Scientist: An arginine on a loop of the target lies against the first helix of our 91-residue minibinder. The target is the beta-lactamase hydrolase-like protein phosphatase-like domain-containing protein, possibly just one domain of it.

The target sequence is MDIRKINDRVSVSGQILPSDIETIKQAGFVSIINNRPDGEAPDQPAGAEIAAAAKAAGLGYYEIPMGREGVTPDMVAATRAALEESQGPVFAFCRSGTRSTTLWALSQAGTDSSDEIIDSAARAGYDMSHLAAHLDKPIS

The starting binder is QTLYDRFYDIYDDGDKKALEEFIDEVEEEGLMSELVQEFVKYGPAAAFMAVHFLNFLKKSDKKKFQKLKKEVKEELKKDPELAKILEKYLD

Structure prediction before any mutation:
Amino acid sequence: MDIRKINDRVSVSGQILPSDIETIKQAGFVSIINNRPDGEAPDQPAGAEIAAAAKAAGLGYYEIPMGREGVTPDMVAATRAALEESQGPVFAFCRSGTRSTTLWALSQAGTDSSDEIIDSAARAGYDMSHLAAHLDKPIS
Amino acid sequence: QTLYDRFYDIYDDGDKKALEEFIDEVEEEGLMSELVQEFVKYGPAAAFMAVHFLNFLKKSDKKKFQKLKKEVKEELKKDPELAKILEKYLD
């Protein structure tokens, strides 16, 4: 498991195992966001197994799957709500971390500058520069 | 697999070389119309994926972007809602 830190509030990763939950808890995370739909790969753990492990460890757990139909406003709003509800650092995962970083970045539009969002993602190893025009919109 | 499925997988991998090769294939094979039709099939929910494709072209190859921009605009006349979503990325 390769934890990719975006900032003090959010870290991302590729696919995790239920057994990784204890490591995530010991690293100080209080919530898990699962951004990966079930059934993408034959060796993919069921989301329900990860949810059960997270609940047993006392972590918050959110399912916000991003599939082939792309990003919706509801996914972005759910991501923002999960971050607001969590009383500490949040761990988000998908297949490679790209989708989790994308949803995080879009959730921060209007609260942080596009440069800050893109630089934070780049520190974690994710290039979000293609979002620049979308992230520059003012807080409405 | 559809052209959209291939694009999606490349995006999710973050593989810039594969994206360049995919874009080259789309242009060389004359597949832009088919790719845009697949974006139209998915409607507004696919607009973000289309933005990724167009912004990559603009950043990587401005001449190729200008050529494909005209083709994309003609196909998007068939879906005014999607055209409205993408208009700021096609200027």

Colleague: That is the target's Arg68. The same binder helix reaches target Arg95 and Arg99, while the fourth helix lies against target Val71 and His130. Every structure and binding outcome here is computed rather than measured.

Scientist: Binder Asp12 forms salt bridges with target Arg95 and Arg99, and its backbone hydrogen-bonds to Ser96 and Thr98. Does Asp12Gln compromise recognition of the target?

Colleague: Yes, predicted recognition is compromised, so the starting design remains the running best. The variant has no reliable pose. Glutamine is longer and neutral, which probably suits the arginines less well.

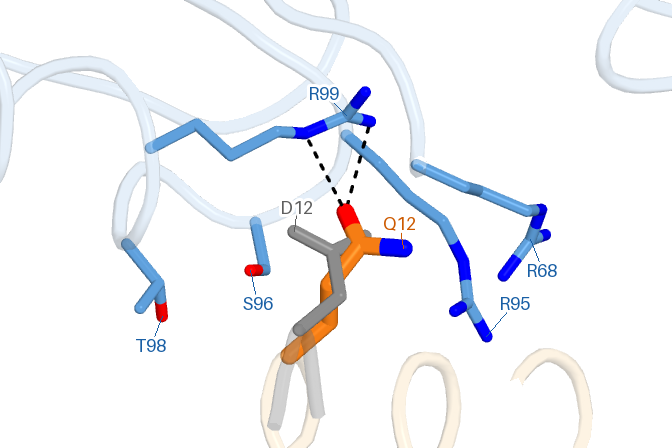
Asp12Gln near target Arg68, Arg95, Ser96, Thr98 and Arg99, with the old side chain gray, the new one orange and target residues blue. Only one of the repeated predictions is pictured each time, with dashes for its possible hydrogen bonds; a bond that most other predictions lack is treated as absent in the text.

Scientist: Binder Asn55, on the fourth helix, rests against target His130 and hydrogen-bonds to its backbone. Would you expect Asn55Asp to help engagement?

Colleague: Yes, it is predicted to help, and it is carried forward. Aspartate stays against His130 but, lacking the amide donor, loses the hydrogen bond. The contacts don't explain the gain.

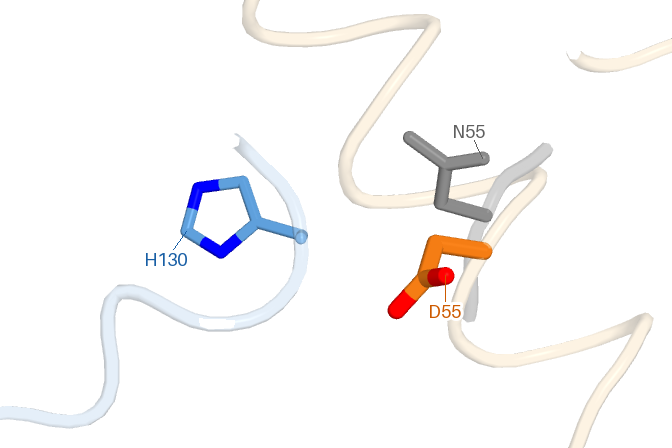
Asn55Asp beside target His130.

Scientist: On the first helix, binder Tyr8 lies against target Gly67 and Arg68, hydrogen-bonding to Arg99 and the backbones of Met66 and Gly67. Is Tyr8Glu an improvement?

Colleague: No, it is a large predicted regression, with no dependable placement on the target. Despite the nearby arginines, a carboxylate apparently cannot replace the ring's broad contact with the loop.

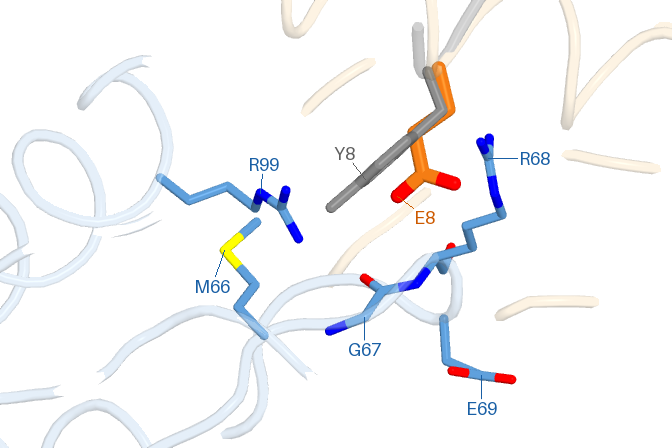
Tyr8Glu laid onto the earlier design's pose, with target Met66, Gly67, Arg68, Glu69 and Arg99.

Scientist: Back at binder Asp12, paired with target Arg95 and Arg99, does Asp12Asn retain, exceed or fall short of the running best's binding?

Colleague: It falls far short in the prediction, and its pose is uncertain. Asparagine is nearly aspartate's size, so the missing negative charge is the likely cause.

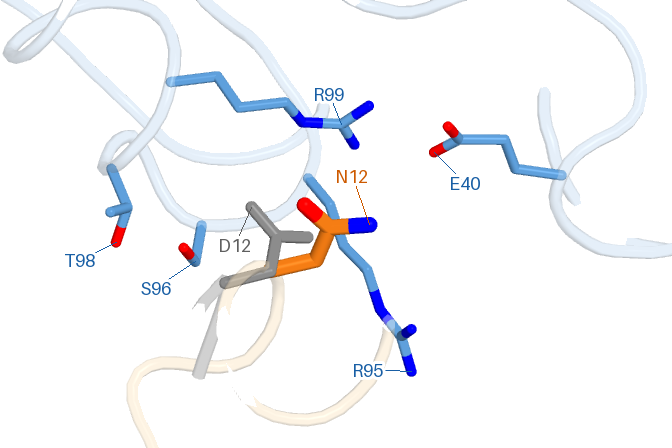
Asp12Asn with target Glu40, Arg95, Ser96, Thr98 and Arg99.

Scientist: Binder Ala45, on the fourth helix, shares a backbone-to-backbone hydrogen bond with target Val71. Is Ala45Pro likely to harm binding?

Colleague: No, it is predicted to be beneficial, and it joins the running best. Proline keeps that bond and adds contact with target Gly70 and Thr72, while binder Tyr11 and Val51 gain contact with target His130. The ring may both fit the loop and stiffen the binder's backbone.

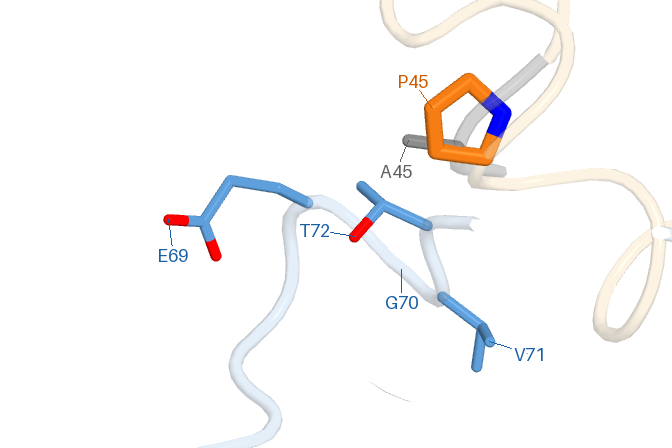
Ala45Pro with target Glu69, Gly70, Val71 and Thr72.

Scientist: Binder Tyr8 now lies against target Gly67 and Arg68 and hydrogen-bonds to the Gly67 backbone. Does the Tyr8Phe variant bind more tightly than the running best?

Colleague: Yes, more tightly as modelled, so it is kept. Phenylalanine gives up the hydrogen bond but sits against target Gly67, Arg68 and Arg99. Binder Asp12 also settles against target Arg95, and binder Tyr89 bonds to the backbone of target His130. Taken with the glutamate result, this suggests that the ring matters and the hydroxyl is dispensable.

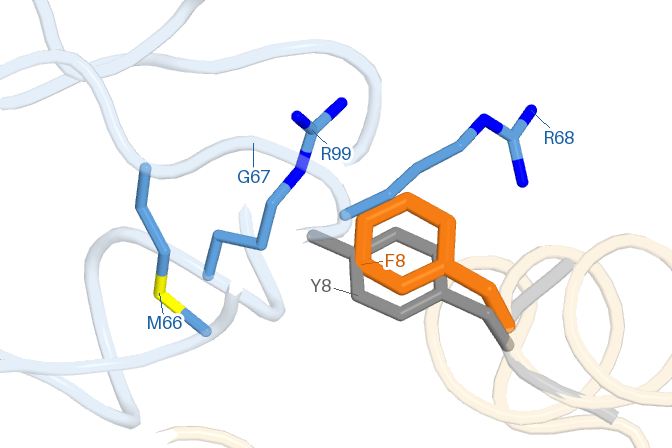
Tyr8Phe with target Met66, Gly67, Arg68 and Arg99.

Scientist: Binder Asp13, on the first helix, makes a salt bridge with target Arg95. Does Asp13Tyr compromise recognition?

Colleague: Yes, computed recognition suffers. Tyrosine touches Arg95 and hydrogen-bonds to it, but that is probably a poor exchange for a charge pair. Binder Tyr11 also loses its hydrogen bond to target His130.

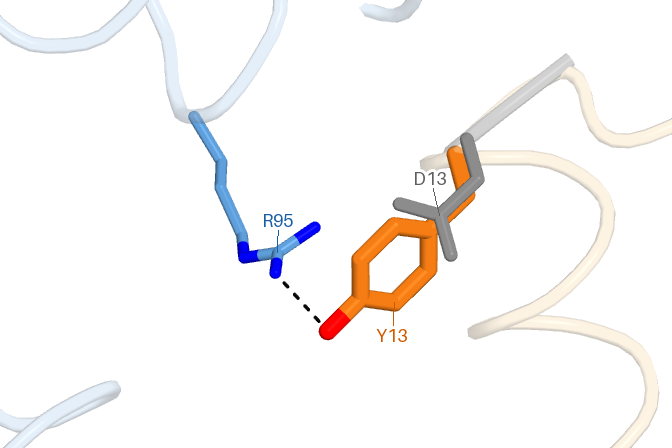
Asp13Tyr beside target Arg95.

Scientist: On the sixth helix, binder Ile85 leans on target His134. Would you expect Ile85Val to help the binder engage?

Colleague: No, it is expected to hinder engagement. Valine still reaches His134, but binder Tyr42 loses target Glu69, and binder Phe48 shifts from target Met66 and Gly70 toward Leu106, His134 and Ile139. The shorter side chain may change how the binder seats itself.

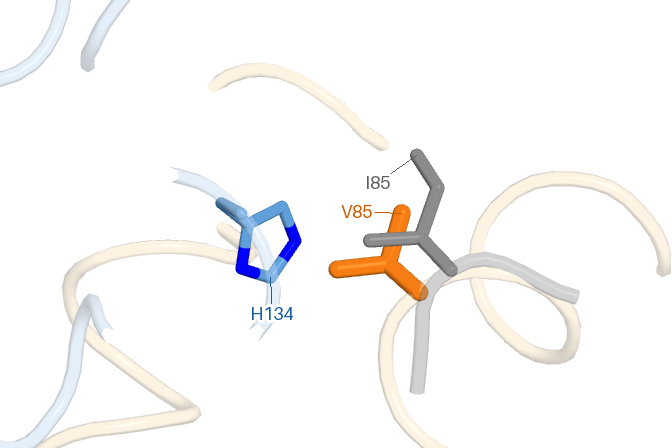
Ile85Val beside target His134.

Scientist: Binder Tyr11, on the first helix, contacts target Thr98 and His130 and hydrogen-bonds to Thr102 and His130. Does Tyr11Thr represent an improvement?

Colleague: No, predicted binding is about the same, and tyrosine stays. Threonine only grazes target Thr98, while binder Phe48 trades target Gly70 for Leu131. The contacts don't explain why losing so much costs so little.

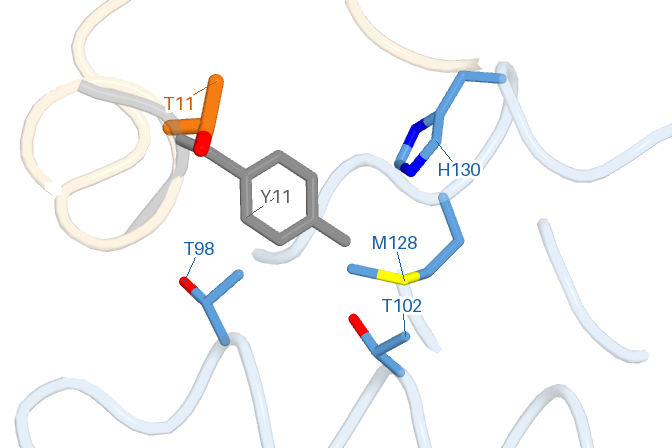
Tyr11Thr with target Thr98, Thr102, Met128 and His130.

Scientist: Binder Tyr42, on the third helix, rests on target Glu69. Does Tyr42Lys retain, exceed or fall short of the running best's binding?

Colleague: It roughly retains it in the prediction, and is not adopted. Lysine just brushes target Arg68, with no salt bridge to Glu69, and binder Asp5 loses its bonds to that arginine. The ring at this position seems inessential.

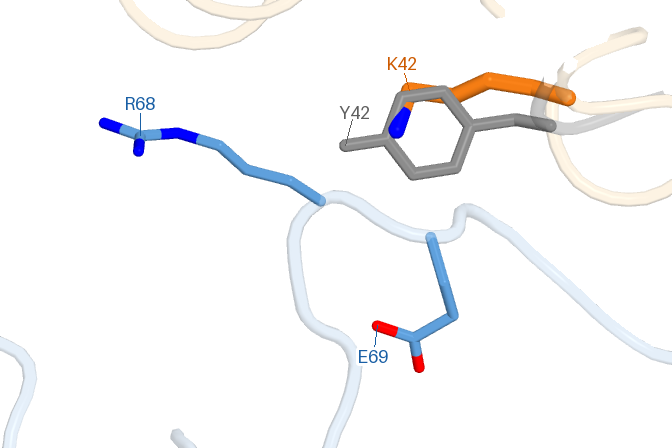
Tyr42Lys with target Arg68 and Glu69.

Scientist: Binder Asp12 lies against target Arg95 and Arg99 and pairs with both charges. Is Asp12Glu likely to be harmful?

Colleague: Yes, harm to binding is predicted. Glutamate keeps the Arg99 salt bridge and adds hydrogen bonds to target Ser96, but loses the salt bridge to Arg95. The extra methylene probably puts the charge where it cannot serve both arginines.

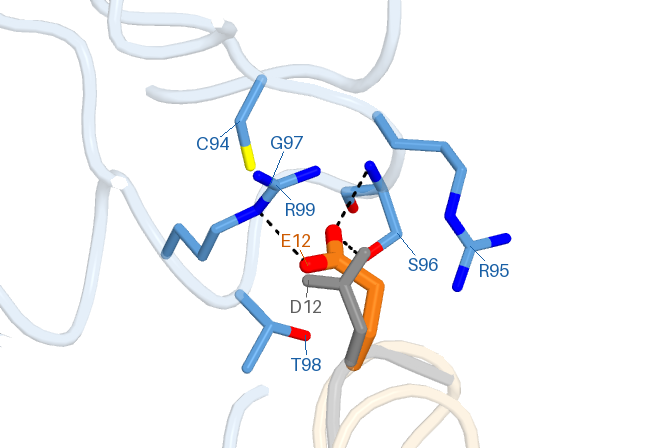
Asp12Glu with target Cys94, Arg95, Ser96, Gly97, Thr98 and Arg99.

Scientist: Asp12His replaces that same arginine-bridging aspartate. Does this variant bind more tightly than the running best?

Colleague: No, it is predicted to bind far less tightly, and no trustworthy pose emerges. Histidine is bulky and mostly neutral. Together, the substitutions here suggest a need for both negative charge and short reach.

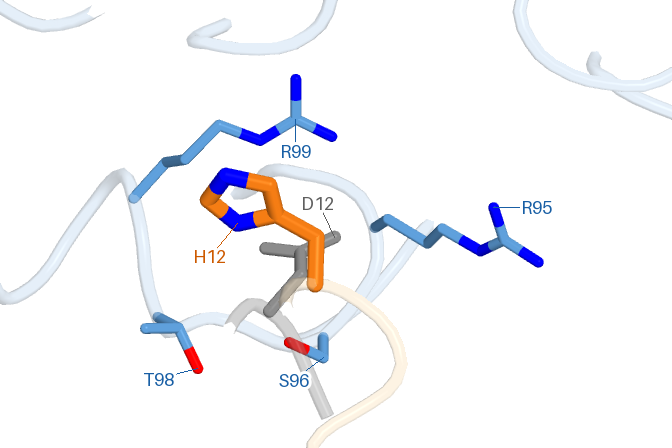
Asp12His with target Arg95, Ser96, Thr98 and Arg99.

Scientist: Binder Asp5, on the first helix, holds target Arg68 through a salt bridge and a hydrogen bond from its own backbone. Does Asp5Leu compromise recognition?

Colleague: Yes, severely, according to the prediction. Leucine touches Arg68 but makes neither bond. Binder Pro45 also loses target Thr72, and binder Tyr89 its bond to target His130. A purely hydrophobic side chain seems a poor partner for this arginine's charged end.

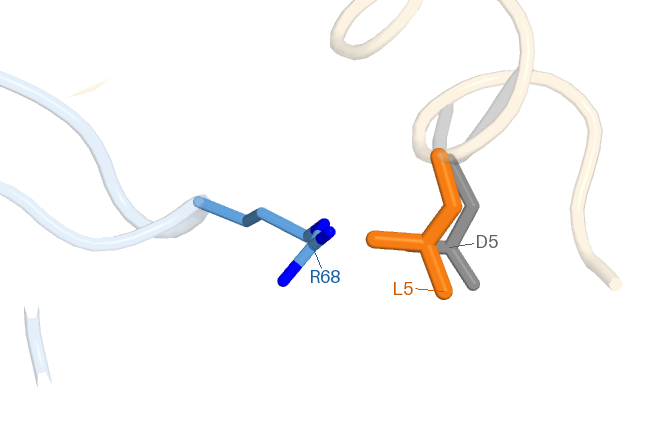
Asp5Leu beside target Arg68.

Scientist: On the sixth helix, binder Tyr89 sits against target Ala133 and hydrogen-bonds to the backbones of His130 and Ala133. Would you expect Tyr89Trp to help?

Colleague: No, modelled engagement weakens. Tryptophan only skims those residues, and the hydrogen bonds disappear. The larger ring, with no hydroxyl, probably cannot meet that backbone in the same way.

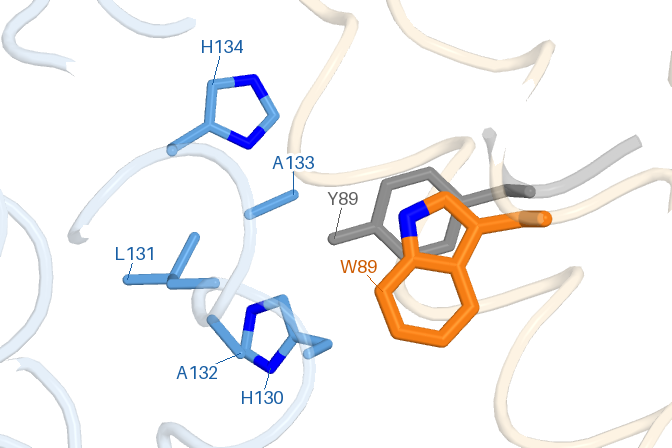
Tyr89Trp with target His130, Leu131, Ala132, Ala133 and His134.

Scientist: Returning to binder Tyr11, which reaches target Thr98, Thr102 and His130, is Tyr11Ala an improvement?

Colleague: No, it is a predicted regression. Alanine hardly reaches Thr98, and binder Phe48 moves off target Met66 and Gly70 toward Leu106, Leu131 and His134. Threonine gives up the same tyrosine contacts without penalty, so perhaps its extra bulk or hydroxyl provides support that alanine cannot.

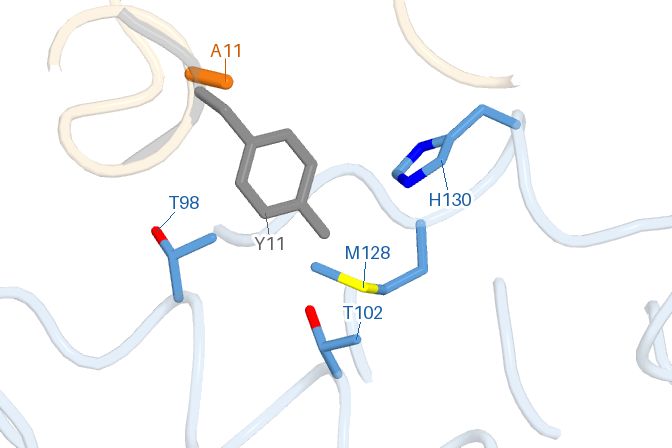
Tyr11Ala with target Thr98, Thr102, Met128 and His130.

Scientist: Consider binder Asp5 again, salt-bridged to target Arg68. Does Asp5Lys match, exceed or fall short of the running best?

Colleague: Its computed binding falls short. Lysine lies against Arg68, bringing like charges together. Losing the salt bridge plausibly hurts both substitutions here, though charge doesn't explain why leucine fares worse, or why the Tyr42Lys variant tolerates losing that bridge.

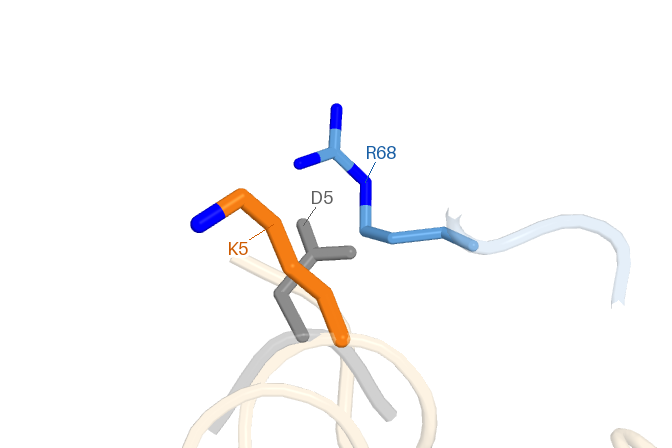
Asp5Lys beside target Arg68.

Scientist: Binder Val51, on the fourth helix, touches target His130 and His134. Is Val51Ile likely to harm binding?

Colleague: No, a benefit is predicted, and this becomes the running best. Isoleucine rests on His130 alone. Binder Phe48 gains target Leu106, Leu131 and His134 while losing Met66, and binder Tyr11 lets go of target His130. The added bulk may improve the fit nearby, though the contact changes are mixed.

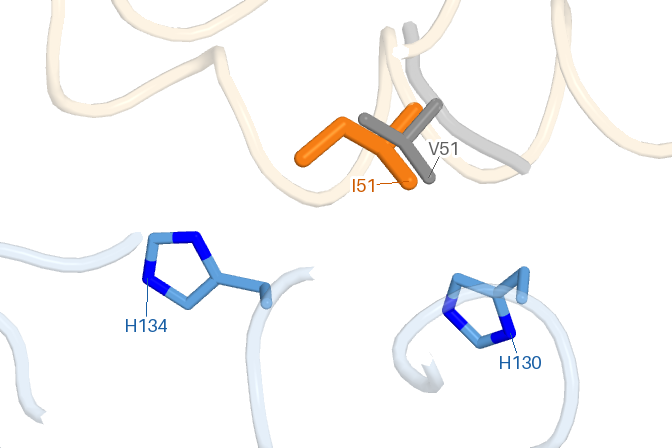
Val51Ile with target His130 and His134.

Scientist: On the same helix, binder Met49 only grazes target Met66, Arg68 and Gly70. Does the Met49Leu variant bind more tightly than the running best?

Colleague: Yes, more tightly in the prediction, and it is carried forward. Leucine makes no lasting contact with the target. Binder Tyr11 regains target His130, binder Phe48 trades target Leu106 and Leu131 for Met66, and binder Asp12 sits less closely against target Arg95. The effect is presumably indirect, perhaps through leucine steadying the helix.

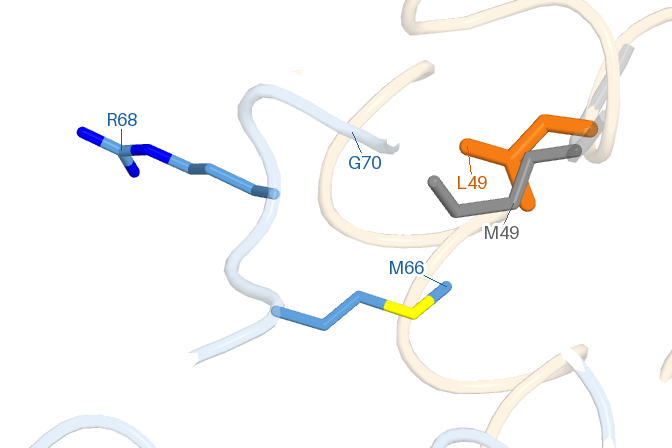
Met49Leu with target Met66, Arg68 and Gly70.

Scientist: Binder Asp79 lies in a loop, without persistent target contact. Does Asp79Asn compromise recognition?

Colleague: No, predicted recognition is essentially unaffected, and aspartate stays. Asparagine also makes no lasting contact, so this charge is probably too distant to matter.

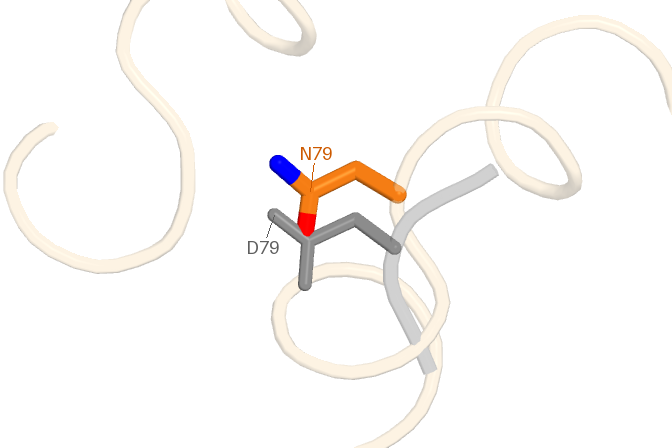
Asp79Asn, with no target residue close enough to be drawn.

Scientist: Which design is best overall?

Colleague: The one combining Tyr8Phe, Ala45Pro, Met49Leu, Val51Ile and Asn55Asp. Its predicted binding is far better than the starting design's, and its interface is modelled with confidence.

Its sequence is QTLYDRFFDIYDDGDKKALEEFIDEVEEEGLMSELVQEFVKYGPPAAFLAIHFLDFLKKSDKKKFQKLKKEVKEELKKDPELAKILEKYLD

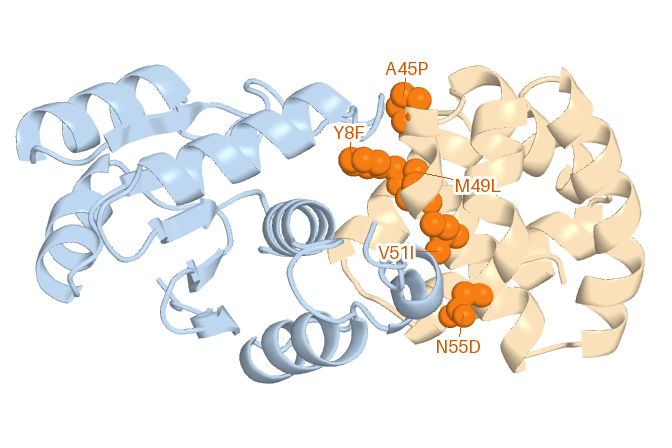
The final complex, with the target pale blue, the binder pale orange and side chains that differ from the start as orange spheres.

Scientist: So what does this target want from a binder?

Colleague: The predictions favor acidic side chains facing its arginines: binder Asp5 at target Arg68, binder Asp13 at target Arg95, and especially binder Asp12 between target Arg95 and Arg99, where even glutamate falls short.

They also favor nonpolar rings along the target loop from Met66 to Thr72, supplied by binder Phe8, Pro45 and Phe48, though the last is never substituted. Around target His130 to His134, they prefer isoleucine to valine at binder positions 51 and 85, aspartate at 55, and tyrosine at 89 for its hydrogen bonds to the target's backbone. Binder Leu49 seems to help indirectly, while position 11 tolerates threonine, 42 lysine and 79 asparagine.

On the binder, the predictions argue against removing the charges at 5, 12 and 13, lengthening the acid at 12, replacing the ring at 8 with an acid, trimming 11 to alanine, or enlarging 89 to tryptophan.